# Substitutions in a nanobody against a DUF2093 protein

The target is a DUF2093 domain-containing protein from Alphaproteobacteria.

Target sequence: MNFLDPVPLQREARIKYLDADFQVLREGDFVRCASTGDPIRLDNLRYWDVARQQPFSSAALAFEAFLKTLP

Starting nanobody, numbered sequentially: QVQLQESGGGLVQPGGSLRLSCAASGFTLRNAIMGWFRQAPGKEREFVAASDGSTGSTNYADSVKGRFTISTDNAKNTVYLQMNSLNSGDTAVYYCAAMVFSTSREGRVGFRNYWGQGTQVTVSS

The two are predicted to dock like this:
Amino acid sequence: MNFLDPVPLQREARIKYLDADFQVLREGDFVRCASTGDPIRLDNLRYWDVARQQPFSSAALAFEAFLKTLP
Amino acid sequence: QVQLQESGGGLVQPGGSLRLSCAASGFTLRNAIMGWFRQAPGKEREFVAASDGSTGSTNYADSVKGRFTISTDNAKNTVYLQMNSLNSGDTAVYYCAAMVFSTSREGRVGFRNYWGQGTQVTVSS
Repeated sequence: MNFLDPVPLQREARIKYLDADFQVLREGDFVRCASTGDPIRLDNLRYWDVARQQPFSSAALAFEAFLKTLP
Repeated sequence: QVQLQESGGGLVQPGGSLRLSCAASGFTLRNAIMGWFRQAPGKEREFVAASDGSTGSTNYADSVKGRFTISTDNAKNTVYLQMNSLNSGDTAVYYCAAMVFSTSREGRVGFRNYWGQGTQVTVSS
């Protein structure tokens, strides 16, 4: 029963973030915002910190995380 | 090579005004969110103001709304902070910061963060 019924509704992707693009290392539907943990669908993924390899749901959340990386 | 250089800090009396400048090189302001932050002695660095270069949208900390204005000059690739009605609570080192996005046909993409070295603002009678 369970072995014959694996219908995953969502799967977390594994992504390598580049400056102008990202590469899918493992296929999936979403990544998690580094600040909130909320899922971000790959077709809505617009913001990521390249140096930290971290995606964000919004520019505001990215900006808040930026404060925590200050010297 | 990205660089941010602040200027315009100094000593000012309460109620006075200052205008900070941040000259940017190595990227265009249209591809960045530019911000001003400040840090007083013994306190955590706090957000002051930000300007989204692609939309023109601005955002301010509650403590500075109505007194401070962030603006940009794209031709000079420079962002400004006009500070009016200054009080002792505004004494701090002010930092220019940039979230610089890579150019993409799909809109905004990856970003890298950069900081200036800071400029001191001192409000004293």

All structures and binding effects here are computed by a model rather than measured.

## M99L/N113H

Note on M99L/N113H: predicted binding drops sharply. In the parent, here the starting nanobody, both residues belong to CDR3. M99 lies against A62, F63 and F66 of a target helix, and N113 also touches F66. Leucine is branched and shorter than methionine, while histidine brings a ring, so either could disturb the fit. The mutant cannot be placed reliably on the target, and the two effects cannot be separated.

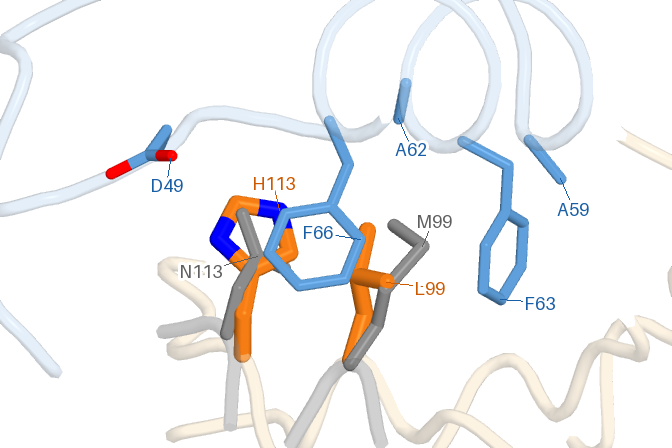
M99L/N113H near target A62, F63 and F66, with old side chains in gray, new ones in orange and target residues in blue. Dashes in these pictures mark polar contacts in a single prediction; the description keeps to bonds found in a majority of the models.

## I33E/Y114L

Swapped into the parent, I33E/Y114L impairs predicted binding. I33 in CDR1 rests against target F63, and Y114 in CDR3 only grazes target F66. The new residues keep both contacts. A carboxylate is a poor partner for a hydrophobic ring, which makes E33 a plausible cause, though L114 may contribute.

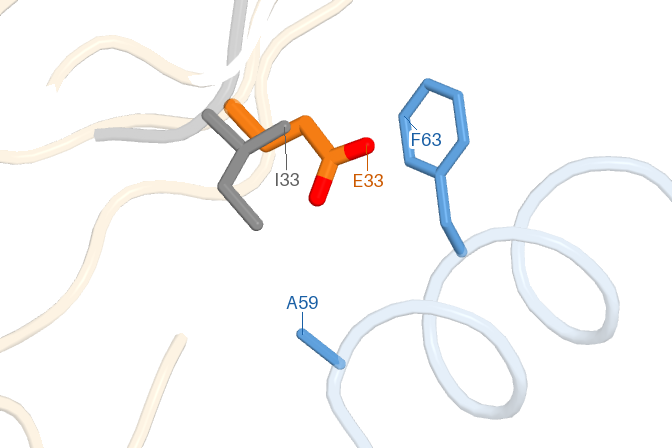
I33E beside target A59 and F63.

## R112P

As for R112P, the nanobody is expected to bind far worse. R112 in CDR3 forms a salt bridge with target D19 and leans against target V50. Proline has no charge and constrains the backbone, and the model finds no convincing bound arrangement. Losing the charge pair and distorting the loop are both possible reasons.

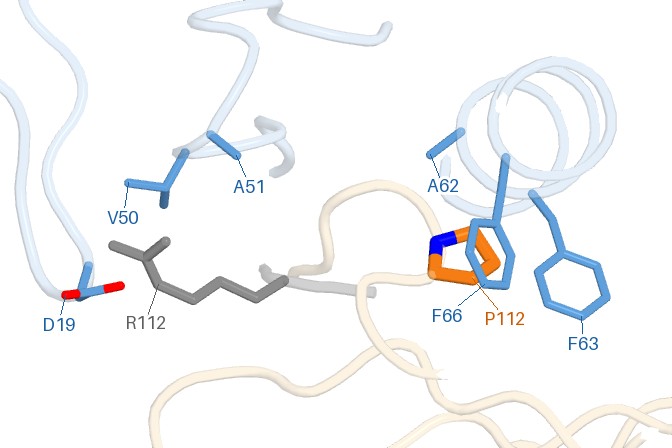
R112P laid onto the parent's pose, near target D19 and V50.

## G110N/R112T

In modelled binding, G110N/R112T falls far below the parent. G110 in CDR3 makes a backbone-to-backbone hydrogen bond with target D19, the same residue that R112 pairs with. Asparagine adds a side chain at this close approach, and threonine cannot form the salt bridge. Both substitutions may therefore loosen the hold on D19, and the mutant's pose is uncertain.

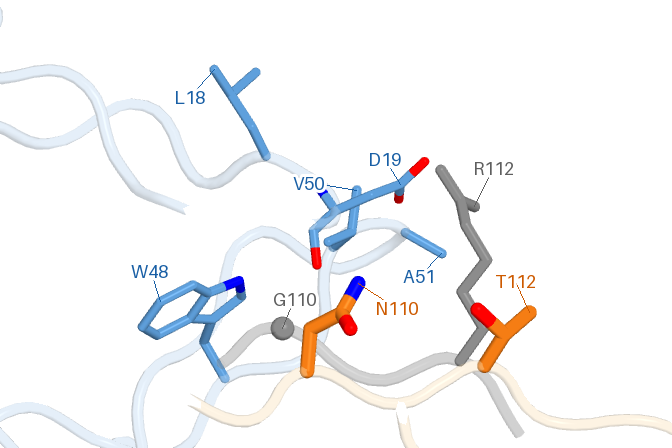
G110N/R112T near target D19, W48 and V50.

## F111T

Note on F111T: predicted binding falls steeply. F111 in CDR3 nestles among target Y47, W48, D49, F56 and A62, while its backbone hydrogen-bonds to the backbones of W48 and V50. The mutant has no dependable pose. Small, polar threonine presumably leaves much of the ring's space empty.

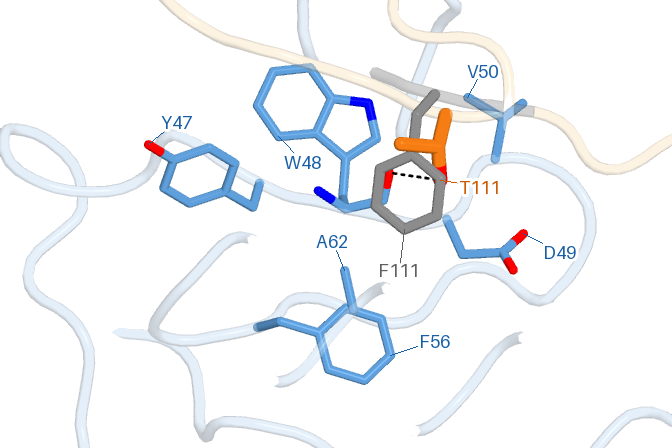
F111T among target Y47, W48, F56 and A62.

## T103M/Y114R

Introducing T103M/Y114R severely weakens modelled binding. Both CDR3 residues are peripheral in the parent, with T103 brushing target A20 and Y114 brushing target F66. The mutant nevertheless lacks a reliable pose, which such faint contacts do not explain. The longer side chain at 103 or the new charge at 114 might alter the loop's own shape.

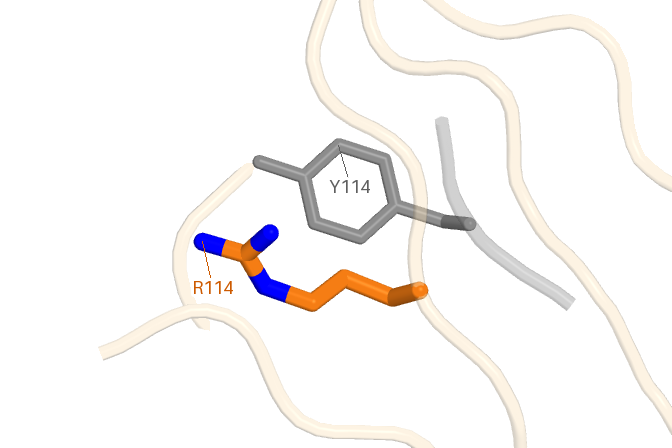
Y114R, with no target residue close enough to be drawn.

## F111L

With F111L, the nanobody ends up with much poorer predicted binding. Leucine preserves hydrophobic character where F111 meets target Y47, W48 and F56, yet the model cannot settle on a complex. Hydrophobicity alone appears insufficient, and the size and flatness of the ring probably matter.

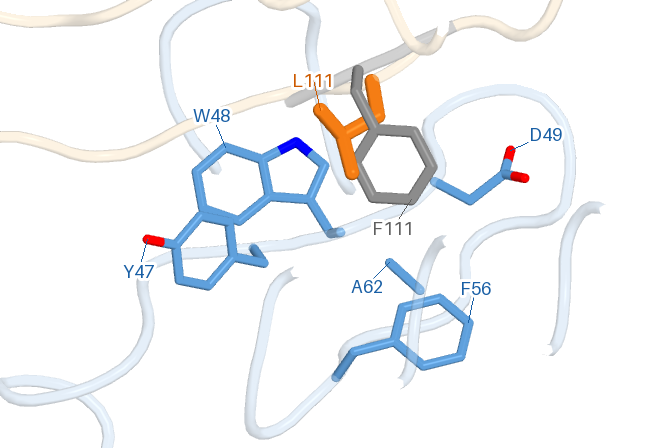
F111L among target Y47, W48, F56 and A62.

## G110D

G110D is predicted to make the nanobody far inferior to the parent. Aspartate replaces the glycine whose backbone bonds to target D19, and no trustworthy pose emerges. The added side chain may crowd the site or disfavor a backbone shape that glycine allows. Repulsion from D19 could add to the cost.

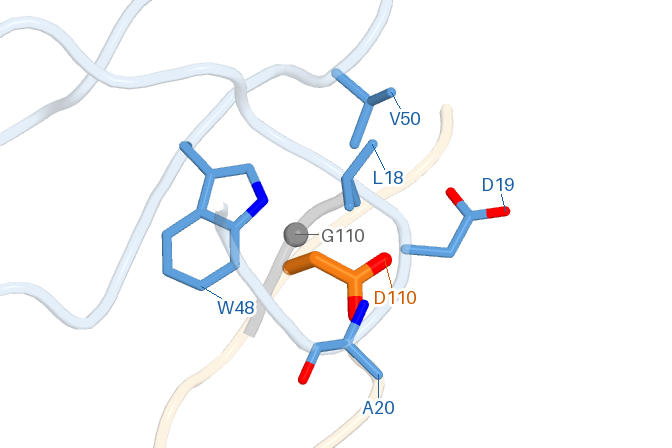
G110D near target D19, A20 and W48.

## S102E/F111K

Note on S102E/F111K: computed binding goes down heavily. S102 in CDR3 touches target D19 and hydrogen-bonds to its backbone. Glutamate would bring a negative charge beside that aspartate, while lysine would put a positive one in the largely hydrophobic site of F111. The mutant's placement is unresolved. Since F111 also changes, this says little about position 102 alone.

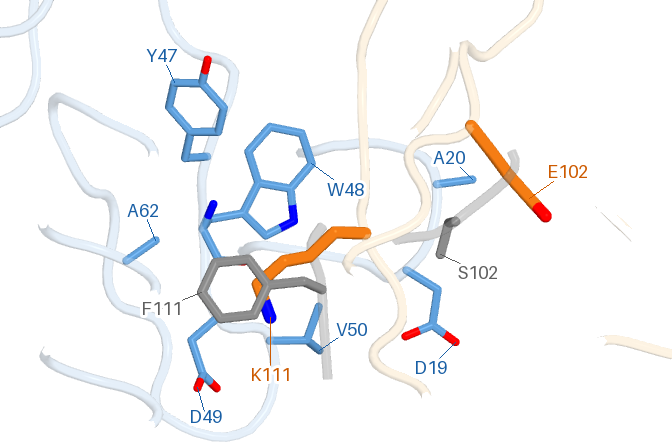
S102E/F111K near target D19, Y47 and W48.

## I33T/R112L

Swapped into the parent, I33T/R112L greatly reduces predicted binding. Threonine offers target F63 less hydrophobic surface than I33 does. Leucine could in principle replace the contact of R112 with target V50, but not its salt bridge to D19. No credible pose is found, consistent with a need for that charge, although T33 may share the blame.

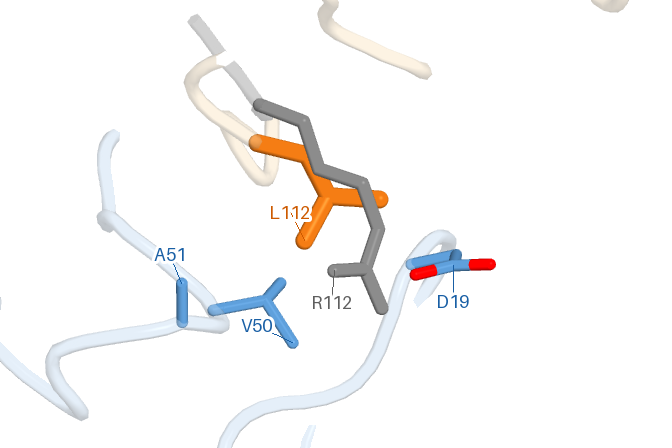
R112L near target D19 and V50.

## G110N

As for G110N alone, the nanobody is expected to bind much worse. R112 remains available to target D19 this time, yet the bound arrangement is still uncertain. Neutral asparagine is very costly, as aspartate is, so charge repulsion cannot be the whole story. The backbone bond from position 110 to D19 probably depends on glycine's small size or flexibility.

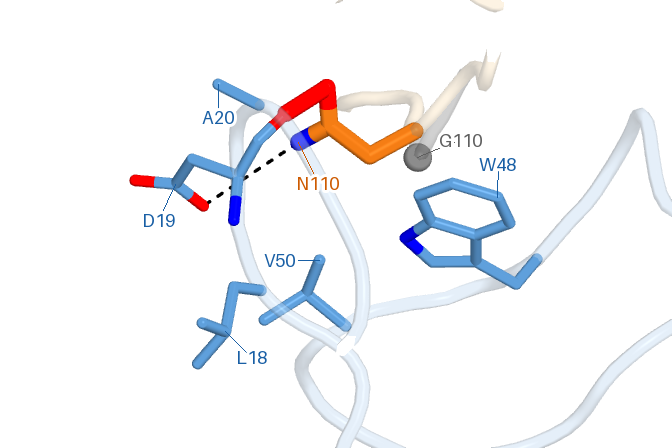
G110N near target D19, A20 and W48.

## F111M/R112T

In predicted binding, F111M/R112T lies far behind the parent. Flexible methionine replaces the ring beside target W48 and F56, and threonine removes the charge that pairs with target D19. The model gives no firm placement. Either loss could be enough.

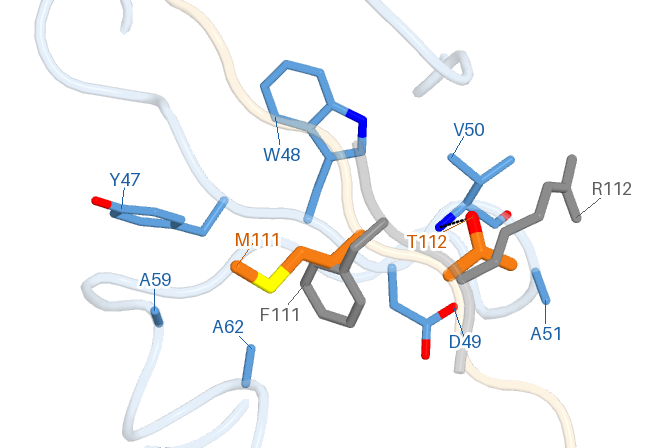
F111M/R112T near target Y47, W48, V50 and A62.

## V109I/F111Y

Note on V109I/F111Y: modelled binding declines greatly. Here the mutant does have a pose to inspect. V109 in CDR3 touches target A20 and W48, whereas I109 keeps only A20. Y111 retains the backbone bonds to target W48 and V50 and most of the ring's contacts, but loses Y47.

Each substitution adds just a methyl or hydroxyl group. The large penalty suggests a snug fit with little spare room, though it cannot be assigned to either one.

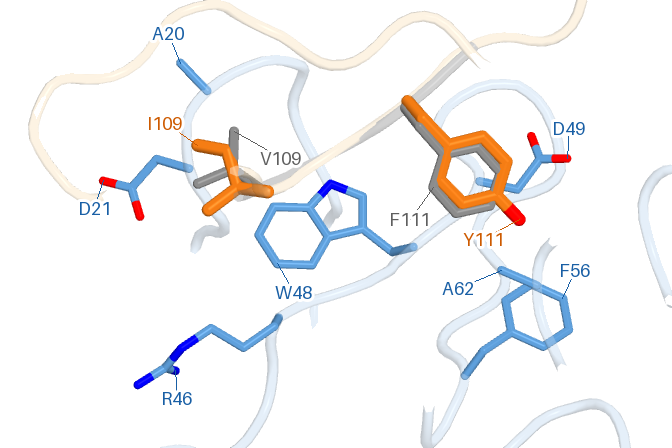
V109I/F111Y near target A20, W48, F56 and A62.

## N113T

Placed in the parent, N113T boosts predicted binding. Position 113 touches target F66 both before and after, and threonine's methyl group may suit the ring better than an amide does. Elsewhere, the nanobody's framework residues F37 and F47 lose contact with target F63, and its W115 loses target F66, so the contacts do not readily explain the gain. This mutant becomes the parent.

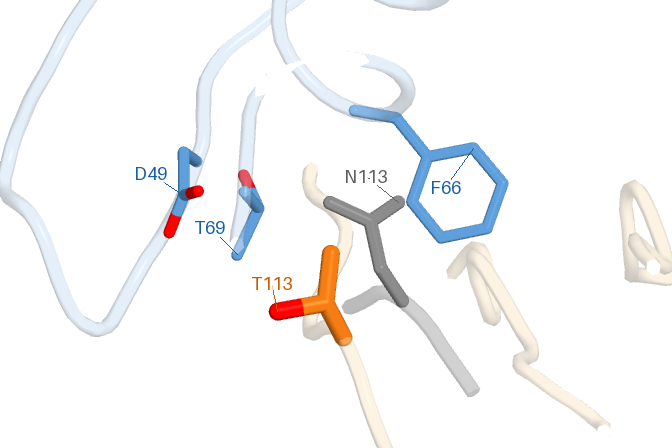
N113T near target D49, F66 and T69.

## G110N/T113W

With G110N/T113W, the nanobody is predicted to bind far worse than the new parent. Asparagine again replaces the glycine bonded to target D19, and bulky tryptophan replaces the threonine beside target F66. No reliable pose results. G110N is already very damaging alone in the starting nanobody, so tryptophan cannot be judged here. The parent keeps G110 and T113.

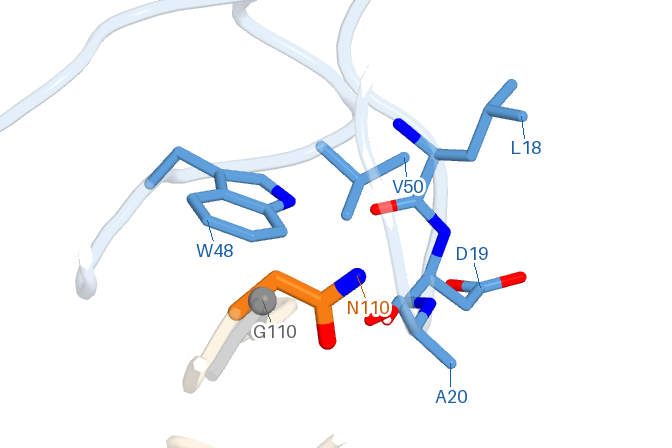
G110N laid onto the parent's pose, near target D19, A20 and W48.

## A50M/A97F

A50M/A97F makes the nanobody superior to the parent in modelled binding. A50 in CDR2 touches target F63, and A97 in CDR3 touches target F66. M50 keeps its contact, while F97 reaches both rings. In the framework, F47 regains target F63, F37 picks up target L70, and E44 meets target P71.

The larger hydrophobic side chains probably fill space that the alanines leave against the helix, although their individual shares are unknown. Both are carried forward with T113.

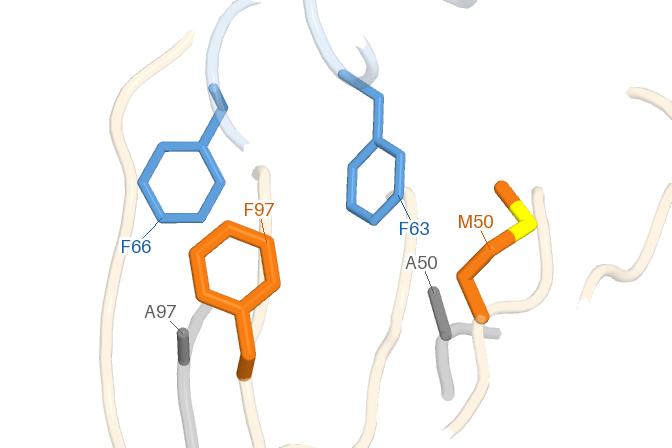
A50M/A97F beside target F63 and F66.

## G110A/R112Q

Note on G110A/R112Q: predicted binding goes down steeply. A110 touches target D19 and W48 but lacks glycine's backbone bond to D19. Q112 has no stable contact with the target, so the salt bridge to D19 and the contact with V50 are gone.

The changes spread along CDR3. S102 loses its hydrogen bond and its contacts with target D19 and A20, while R108 gains contacts with target F22 and W48. This suggests that the loop shifts as its hold on D19 gives way, with either substitution or both responsible. Neither is kept.

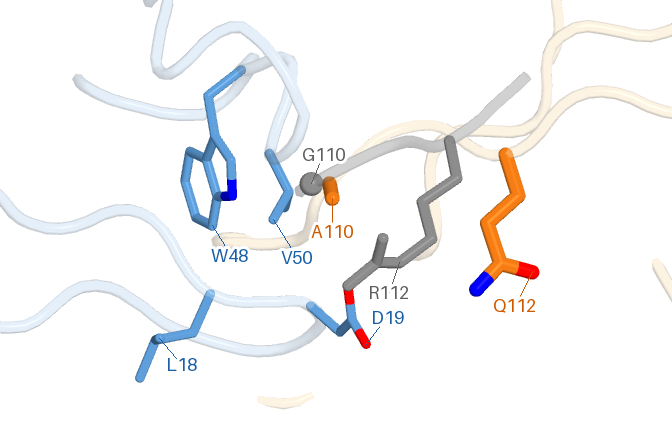
G110A/R112Q near target D19, W48 and V50.

## T113K

Swapped into the parent, T113K improves predicted binding. Like threonine, lysine touches target F66, but it also forms a salt bridge with target D49. Its hydrocarbon stem can lie against the ring while its charged tip reaches the carboxylate. That pairing plausibly outweighs the loss of a backbone hydrogen bond between the nanobody's E106 and target R46. K113 is retained.

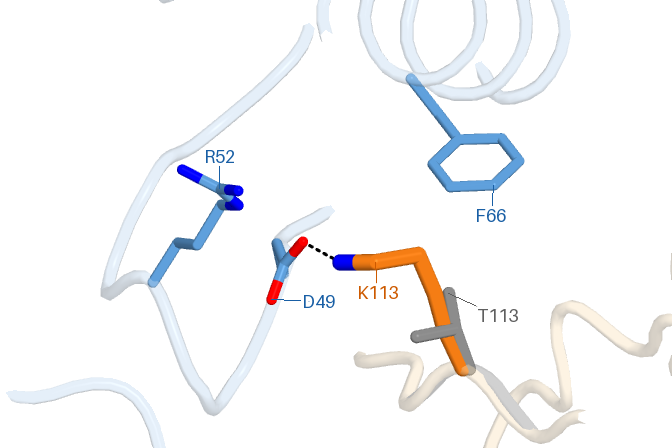
T113K near target D49, R52 and F66.

## The resulting nanobody

The best design is A50M/A97F/N113K. It has a confidently modelled interface and is predicted to bind far better than the starting nanobody.

Final sequence: QVQLQESGGGLVQPGGSLRLSCAASGFTLRNAIMGWFRQAPGKEREFVAMSDGSTGSTNYADSVKGRFTISTDNAKNTVYLQMNSLNSGDTAVYYCFAMVFSTSREGRVGFRKYWGQGTQVTVSS

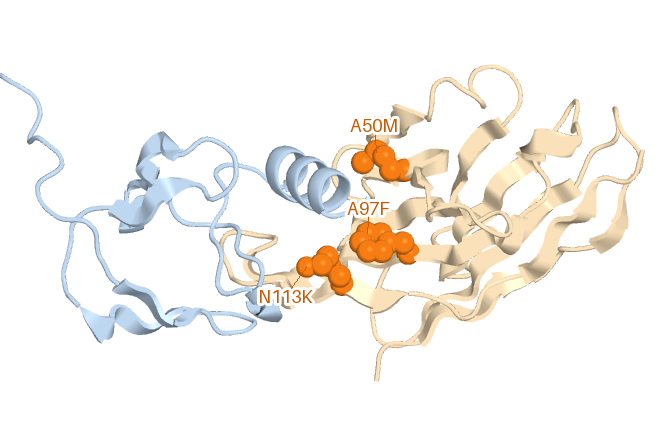
The whole final complex, with the target in pale blue, the nanobody in pale orange and the side chains that differ from the start as orange spheres.

## What this target wants from a binder

At the target's loops around D19 and W48, the predictions favor a closely fitted CDR3. The nanobody's S102, G110 and R112 converge on D19, V109 touches A20 and W48, and F111 sits by W48, F56 and A62. The preferred pattern is glycine at 110, phenylalanine at 111 and arginine at 112. Every mutant that alters this stretch is predicted to bind far worse, although several also carry a substitution elsewhere. Side chains at 110, smaller or nonaromatic residues at 111, and loss of the charge at 112 are best avoided.

Along the target helix bearing F63 and F66, the predictions favor ample hydrophobic cover. The nanobody supplies it with I33, M99 and the jointly introduced M50 and F97, supported by framework F37, F47 and W115. Polar replacements at 33 and changes at 114 look unpromising, though they appear only in double mutants.

At position 113, the predictions favor lysine over threonine and threonine over asparagine, probably because a long, positively charged side chain can engage target F66 and D49 together.